# Fitting a nanobody to a bacterial DUF4258 protein

This site on a bacterial DUF4258 domain-containing protein poses a mixed chemical problem. A helix and nearby strands offer hydrophobic side chains, but acidic residues and polar loops lie beside them. A binder must cover the oily surface while leaving those polar groups with partners or access to water. All structures and binding outcomes here are computed rather than measured.

Target: MHELNPEAAATFIRDILTDRHRGSISFTKHARKQMALRGYTTQDVIHILGSGMVMDKDLKPNGQLHCRVEGRDLDGDMGIVVTAILDESRLLVITVLGGT

Starting nanobody: QVQLQESGGGLVQAGGSLRLSCAAAGRTDNILSVGWFRQAPGKEREFVGTMLSFNGKAYYADSVKGRFIISRDNAKNTVYLQMNSLKPEDTAVYYCAARAYSSSNRGYTIYWGQGTQVTVSS

Predicted structure:
């Protein structure tokens, strides 16, 4: 198997977000701090992850796939979420960044 | 498009081993996972195990844990199912399936192989 393309990675993230039985999303302490500074709710982060584009990805030695997802928050402003795909059902938000 | 071809099925005595292959052709950079399913006569198709493309981790149905091992060879675009300690109840047609991203619906499509017969005699 070859490395996962950006569109397939975005689909993987969306599948986790919509899996009512097994899907879960968690946040690092750093991510929660950055969300507070930016005024982002969990719903803003989920919206960016569910509707955005994967602009960069990095497979870590521990098997996590780190994805930089760019999209619009609930106010329509550009935002960036860095999330790790931990497995088929779990996401860990590493940080959030401003657009621009 | 992804084309899948299973091979390696056959007749084996209980307690024996068999390795199935699932060779993928066509576009493979959009494959999210490759899984194995089986269908015995008169029964519904059941999940055996799957492997995530991005990290190669595999997950198994309880009925095969500890006996079946999914592995891959990225250079050959092939996923394997090593079946050990086979039982007559493992008799089935085995299918590989690829869950692949589809840009046309921004979701995924499941591509199935044609299947390979595994028969375990007592």
């Amino acid at each position: 198997m070859h490395e996962l393309n950006p569109e397939a990675a975005a689909t993987f993230i969306r599948d986790i977000l919509t899996d009512r039985h097994r899907g879960s999303i968690s946040f690092t302490k750093h991510a929660r701090k950055q969300m507070a500074l930016r005024g982002y709710t969990t719903q803003d982060v989920i919206h960016i992850l569910g509707s955005g584009m994967v602009m960069d990805k990095d497979l870590k030695p521990n098997g996590q796939l780190h994805c930089r997802v760019e999209g619009r928050d609930l106010d329509g402003d550009m935002g960036i979420v860095v999330t790790a795909i931990l497995d088929e059902s779990r996401l860990l938000v590493i940080t959030v960044l401003g657009g621009t | 498009q992804v084309q899948l071809q299973e091979s390696g099925g056959g007749l084996v005595q209980a307690g024996g081993s068999l390795r199935l292959s699932c060779a993928a052709a066509g576009r493979t950079d959009n494959i999210l996972s490759v899984g194995w399913f089986r269908q015995a006569p008169g029964k519904e198709r059941e999940f055996v195990g799957t492997m995530l493309s991005f990290n190669g981790k595999a997950y198994y149905a309880d009925s095969v844990k500890g006996r079946f091992i999914i592995s891959r060879d990225n250079a050959k675009n092939t996923v394997y199912l090593q079946m050990n300690s086979l039982k007559p109840e493992d008799t089935a047609v085995y299918y590989c399936a690829a869950r692949a991203y589809s840009s046309s619906n921004r979701g995924y499509t499941i591509y199935w192989g044609q299947g390979t017969q595994v028969t375990v005699s007592s």

Numbering is sequential along each chain, not by an antibody scheme. Each round alters the baseline, meaning the best design so far. CDR1, CDR2 and CDR3 are the nanobody's binding loops.

## Round 1

What happens to binding in the D29E and G107P variant?

Prediction: It likely goes down. In CDR1, Asp29 hydrogen-bonds to target Asn5, while Gly107 in CDR3 grazes target Thr11 and Arg14. Glutamate adds length and proline restricts the backbone. Either could disturb the fit, but the variant cannot be placed reliably.

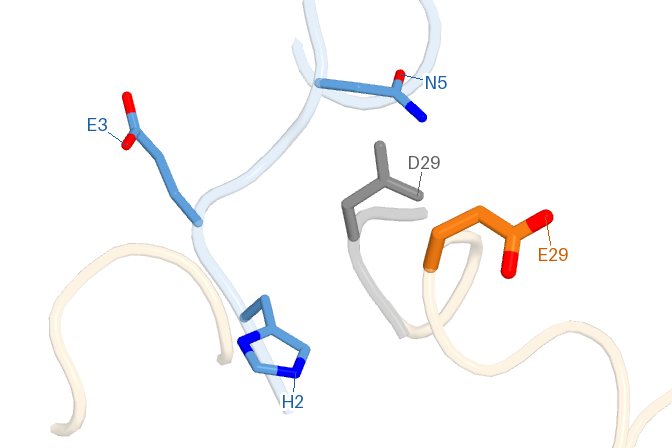
D29E near target His2, Glu3 and Asn5, with the old side chain gray, the new one orange and target residues blue. Here and below, any dashes link polar atoms that lie close in one sampled model; the discussion ignores those that don't recur across predictions.

## Round 2

Is complex formation favoured or disfavoured by N30F with L32K?

Prediction: Disfavoured. In CDR1, Asn30 only brushes the target, but Leu32 rests against target Leu4, Ala8 and Phe12. Burying lysine's charge there is plausibly costly, although the new arrangement is uncertain and the bulky phenylalanine may contribute.

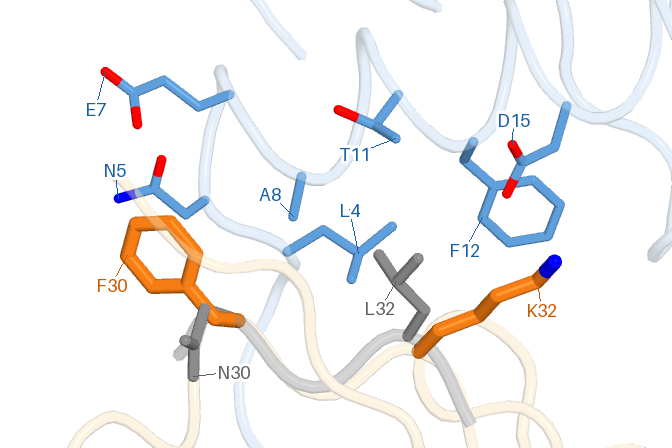
N30F and L32K with target residues including Leu4, Asn5, Ala8 and Phe12.

## Round 3

Should D29T with N55T be considered a downgrade from the baseline?

Prediction: Yes, a downgrade. Binder Asp29 engages target Asn5, and Asn55 in CDR2 hydrogen-bonds to the backbone of target Gly63. Threonine branches close to the backbone and may suit one or both positions poorly, but no dependable structure shows this.

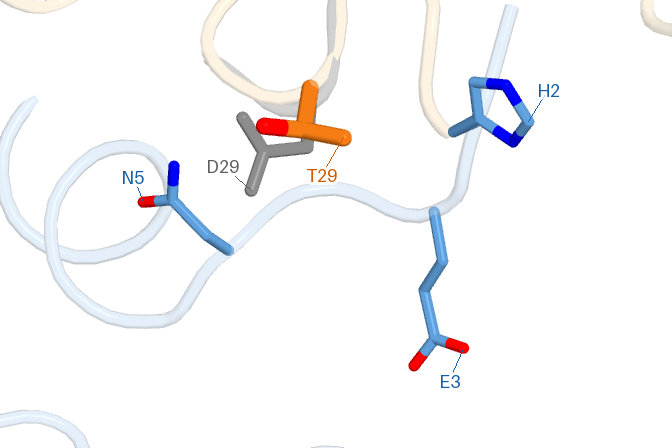
D29T, laid onto the earlier design's pose, near target His2, Glu3 and Asn5.

## Round 4

What happens to affinity when L52Y and F54W are introduced?

Prediction: Affinity falls. These CDR2 residues share target Phe12, with Leu52 also meeting target Asp87 and Glu88, and Phe54 meeting target Leu65 and Ile85. Two larger side chains may overcrowd the patch, though their placement is unresolved.

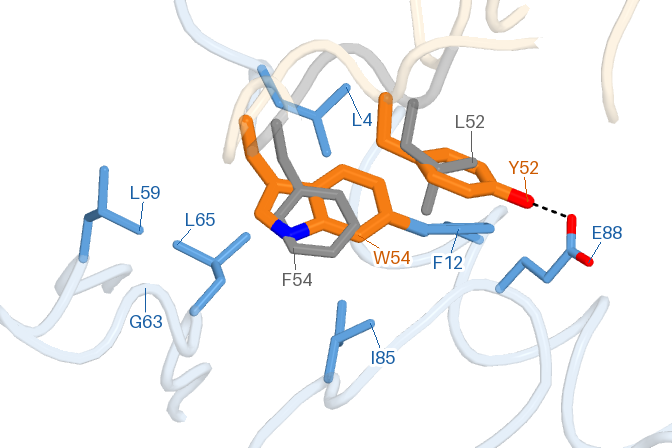
L52Y and F54W with target residues including Phe12, Leu65, Ile85 and Glu88.

## Round 5

With Y101F and R106S, does the binder become less sticky toward the target?

Prediction: Yes, less sticky. In CDR3, Tyr101 lies against target Glu7, Ala8 and Thr11. Binder Arg106 makes a backbone hydrogen bond with target Arg14 despite their like charges. Removing that repulsion along with tyrosine's hydroxyl gives no trustworthy complex, so the cause stays open.

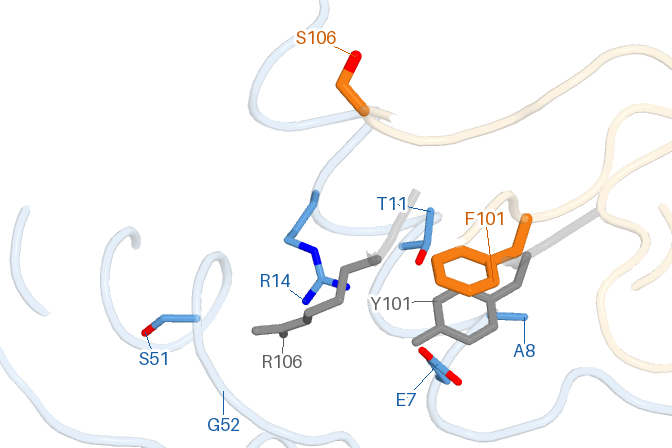
Y101F and R106S with target residues including Glu7, Ala8, Thr11 and Arg14.

## Round 6

Should I expect R99T with R106K to leave binding intact, or change it?

Prediction: Change it, for the worse. Lysine keeps the positive charge near target Arg14, but threonine cannot reproduce the salt bridge from CDR3's Arg99 to target Asp15. That loss is a reasonable suspect, although the variant's position is uncertain. The starting design remains the baseline.

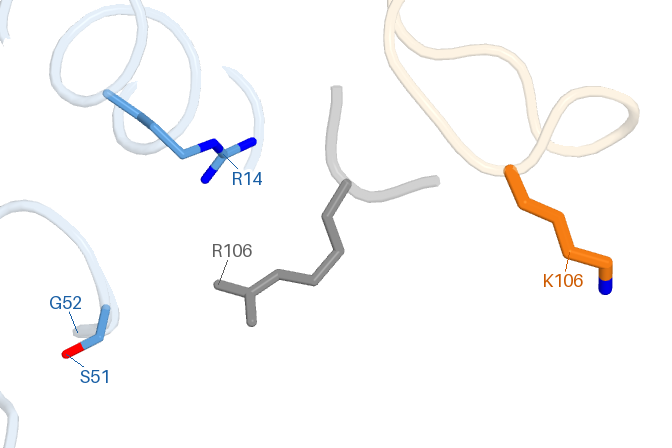
R106K, laid onto the earlier design's pose, near target Arg14, Ser51 and Gly52.

## Round 7

What happens to binding in the R27S and N30S variant?

Prediction: It likely goes up, and both substitutions enter the baseline. In CDR1, Ser27 gives up arginine's faint contact with target Asn5, while Ser30 still skims target Asn5 and Ala8. Binder Leu32 loses target Leu4, and binder Asn55 loses target Gly63. Small polar residues may be easier to accommodate at this edge, but the contacts do not explain the gain.

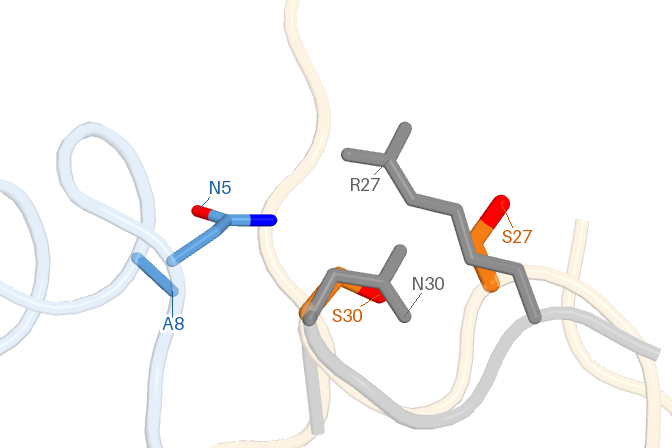
R27S and N30S near target Asn5 and Ala8.

## Round 8

Is complex formation favoured or disfavoured by L32F?

Prediction: Disfavoured. The new ring keeps target Phe12, leaves Ala8 and reaches Leu4, Ile85 and Glu88. Binder Asn55 regains target Gly63, but binder Leu52 loses target Phe12. The ring may be gaining its reach at the expense of a neighbour's packing.

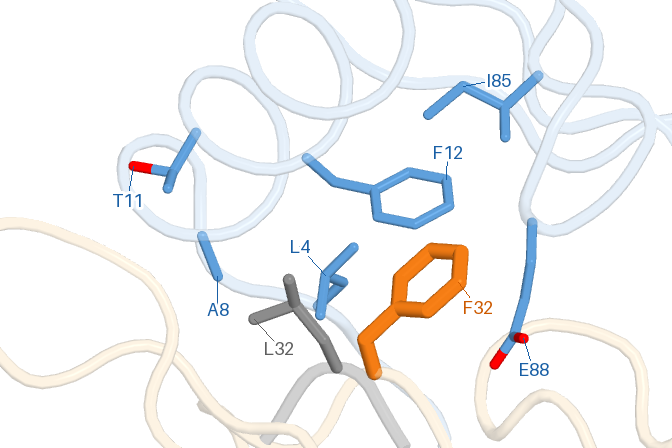
L32F among target Leu4, Ala8, Thr11, Phe12, Ile85 and Glu88.

## Round 9

Is D29T with I31V a downgrade from the baseline?

Prediction: Yes, a large one. In the baseline's CDR1, Asp29 hydrogen-bonds to target Asn5 and Ile31 leans on target Met1. Replacing the first and shortening the second could loosen the hold on the target's N-terminal loop, though no reliable arrangement emerges.

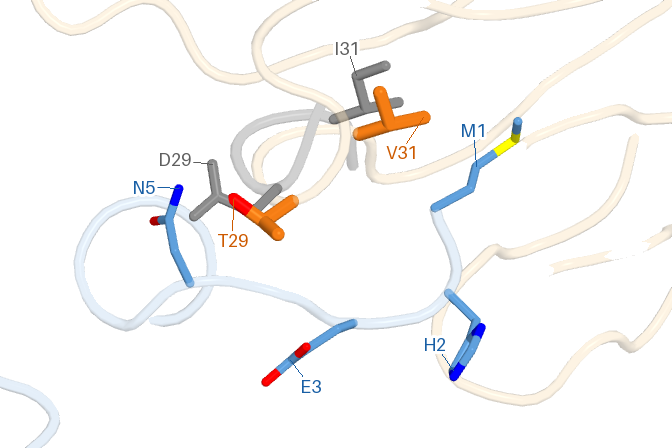
D29T and I31V near target Met1, His2, Glu3 and Asn5.

## Round 10

What happens to affinity when D29T and V34I are introduced?

Prediction: Affinity falls sharply. Binder Val34 in CDR1 has only marginal contact with target Met1, and the variant's contacts are unresolved. Every replacement of binder Asp29 so far accompanies a setback, suggesting that its fit against target Asn5 matters, but none is tested alone.

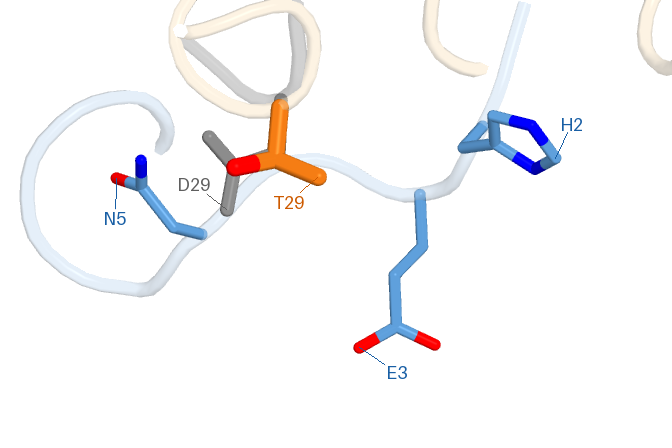
D29T near target His2, Glu3 and Asn5.

## Round 11

With L52S, does the binder become less sticky?

Prediction: Yes, far less sticky. Binder Leu52 sits against target Phe12, Asp87 and Glu88. Small, polar serine probably leaves the aromatic ring poorly covered. The variant cannot be positioned with confidence, but here a single substitution accounts for the drop.

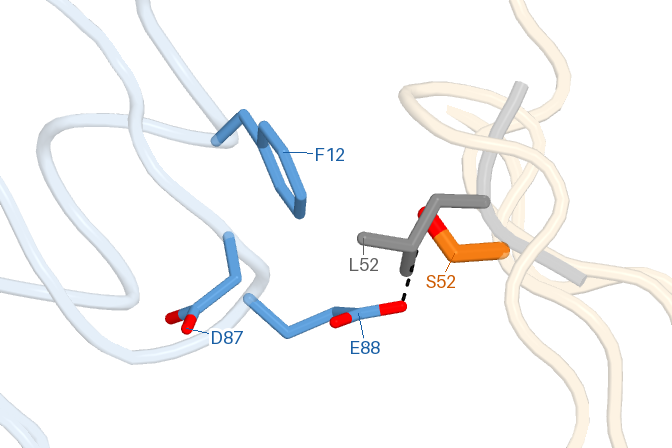
L52S near target Phe12, Asp87 and Glu88.

## Round 12

Should I expect N105R to leave binding intact, or change it?

Prediction: Change it, much for the worse. Asn105 in CDR3 has no persistent target contact, and the variant yields no dependable complex, so contacts offer no explanation. The longer, charged side chain might alter the loop's shape.

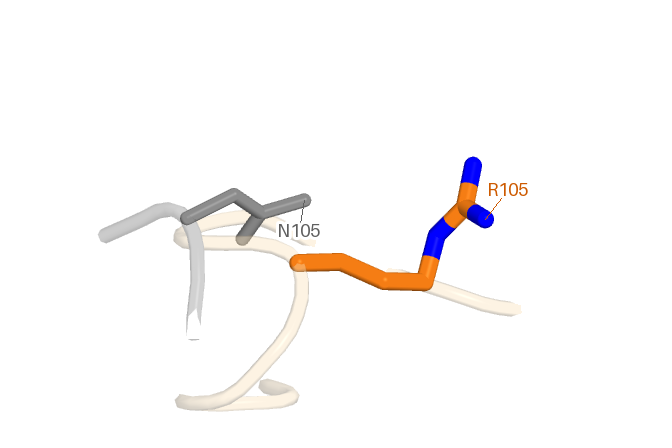
N105R, with no target residue close enough to be drawn.

## Round 13

What happens to binding in the I31F and L52I variant?

Prediction: It likely goes down. Binder Phe31 still meets target Met1, and binder Ile52 keeps leucine's partners. Binder Asn55 recovers its bond to target Gly63, but binder Asp29 no longer nestles against target Asn5. The larger ring may shift CDR1, although the two effects are not separated.

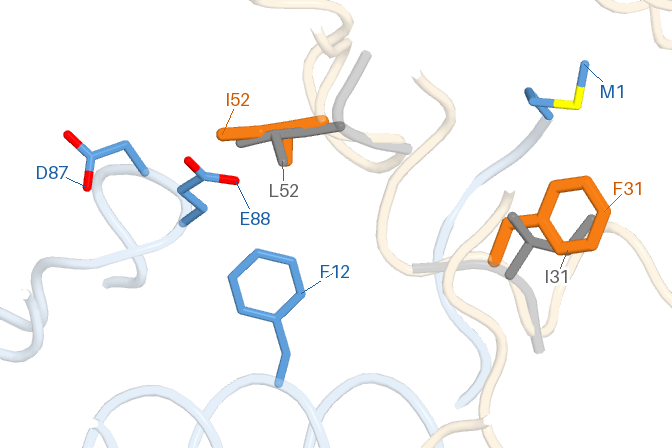
I31F and L52I with target Met1, Phe12, Asp87 and Glu88.

## Round 14

Is complex formation favoured or disfavoured by Y108H?

Prediction: Strongly favoured, and the variant becomes the baseline. Tyr108 in CDR3 hardly reaches target Thr11 and Asp15, whereas histidine hydrogen-bonds to Asp15. Its compact ring probably puts a donor at a better distance from the carboxylate. In the binder's framework, Val79 gains contact with target Met1 as Asn74 loses it.

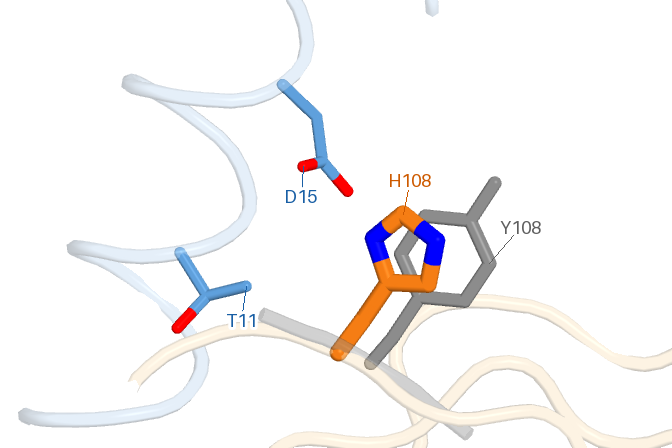
Y108H near target Thr11 and Asp15.

## Round 15

Should L52I with Y59Q be considered a downgrade?

Prediction: No, an upgrade, and both substitutions are kept. In CDR2, Ile52 retains target Phe12, Asp87 and Glu88, while Gln59 drops tyrosine's slight contact with the two acids. Binder Arg99 gains a salt bridge to target Glu88, and binder Asn55 regains target Gly63. Removing the tyrosine may make room for that bridge, but neither substitution can be credited alone.

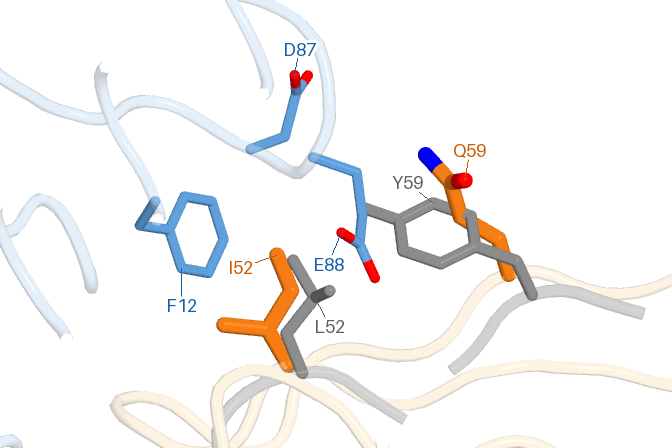
L52I and Y59Q near target Phe12, Asp87 and Glu88.

## Round 16

What happens to affinity when L32I is introduced?

Prediction: Affinity holds about steady, and the baseline keeps leucine. Both isomers touch target Ala8, Thr11 and Phe12, suggesting that this helix face accepts either branching pattern at the same size and hydrophobicity.

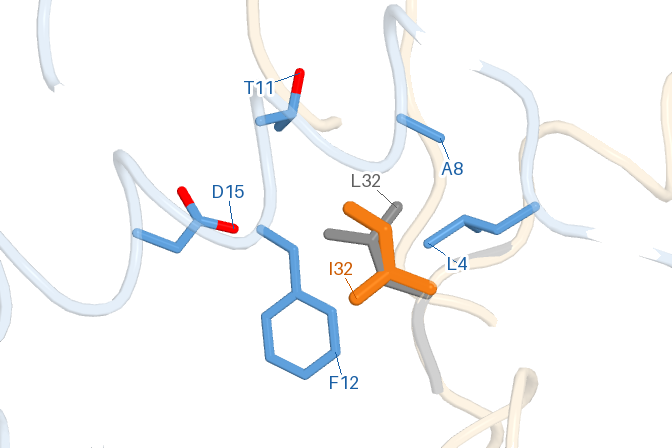
L32I among target Leu4, Ala8, Thr11, Phe12 and Asp15.

## The resulting design

The best design comes from round 15 and carries R27S, N30S, L52I, Y59Q and Y108H. It has a confidently modelled interface and is predicted to bind far better than the start.

Final nanobody: QVQLQESGGGLVQAGGSLRLSCAAAGSTDSILSVGWFRQAPGKEREFVGTMISFNGKAQYADSVKGRFIISRDNAKNTVYLQMNSLKPEDTAVYYCAARAYSSSNRGHTIYWGQGTQVTVSS

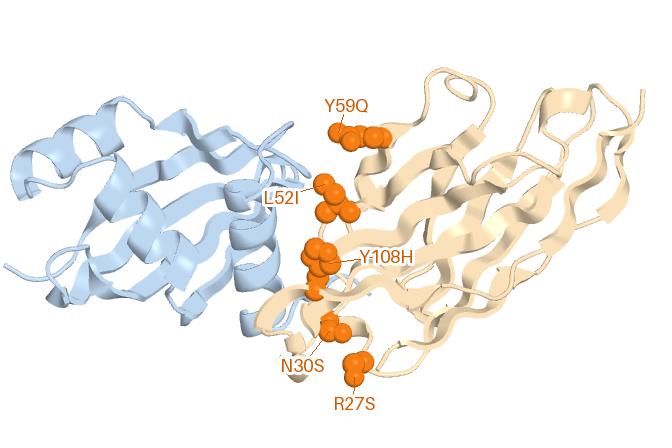
The whole final complex, with the target pale blue, the binder pale orange and side chains that differ from the start as orange spheres.

## What does this target want from a binder?

The predictions favour closely fitted hydrophobic packing around target Phe12: leucine or isoleucine at binder positions 32 and 52, with binder Phe54 extending to target Leu4, Leu65 and Ile85. Binder Tyr101 covers Glu7 and Ala8 on the target helix.

Around that core, they favour partners for the acids. A hydrogen-bonding histidine at binder position 108, facing target Asp15, gives the clearest single gain, and binder Arg99 forms salt bridges with target Asp15 and Glu88. Binder Asp29 appears worth preserving against target Asn5, and serines together suit the peripheral binder positions 27 and 30. The bond from binder Asn55 to target Gly63 appears in both better and worse designs, so it is a poor guide by itself.

The predictions disfavour phenylalanine at binder position 32, serine at 52 and arginine at 105, even though that last position makes no lasting target contact. Paired substitutions also warn, less firmly, against putting charge or larger rings into the hydrophobic core.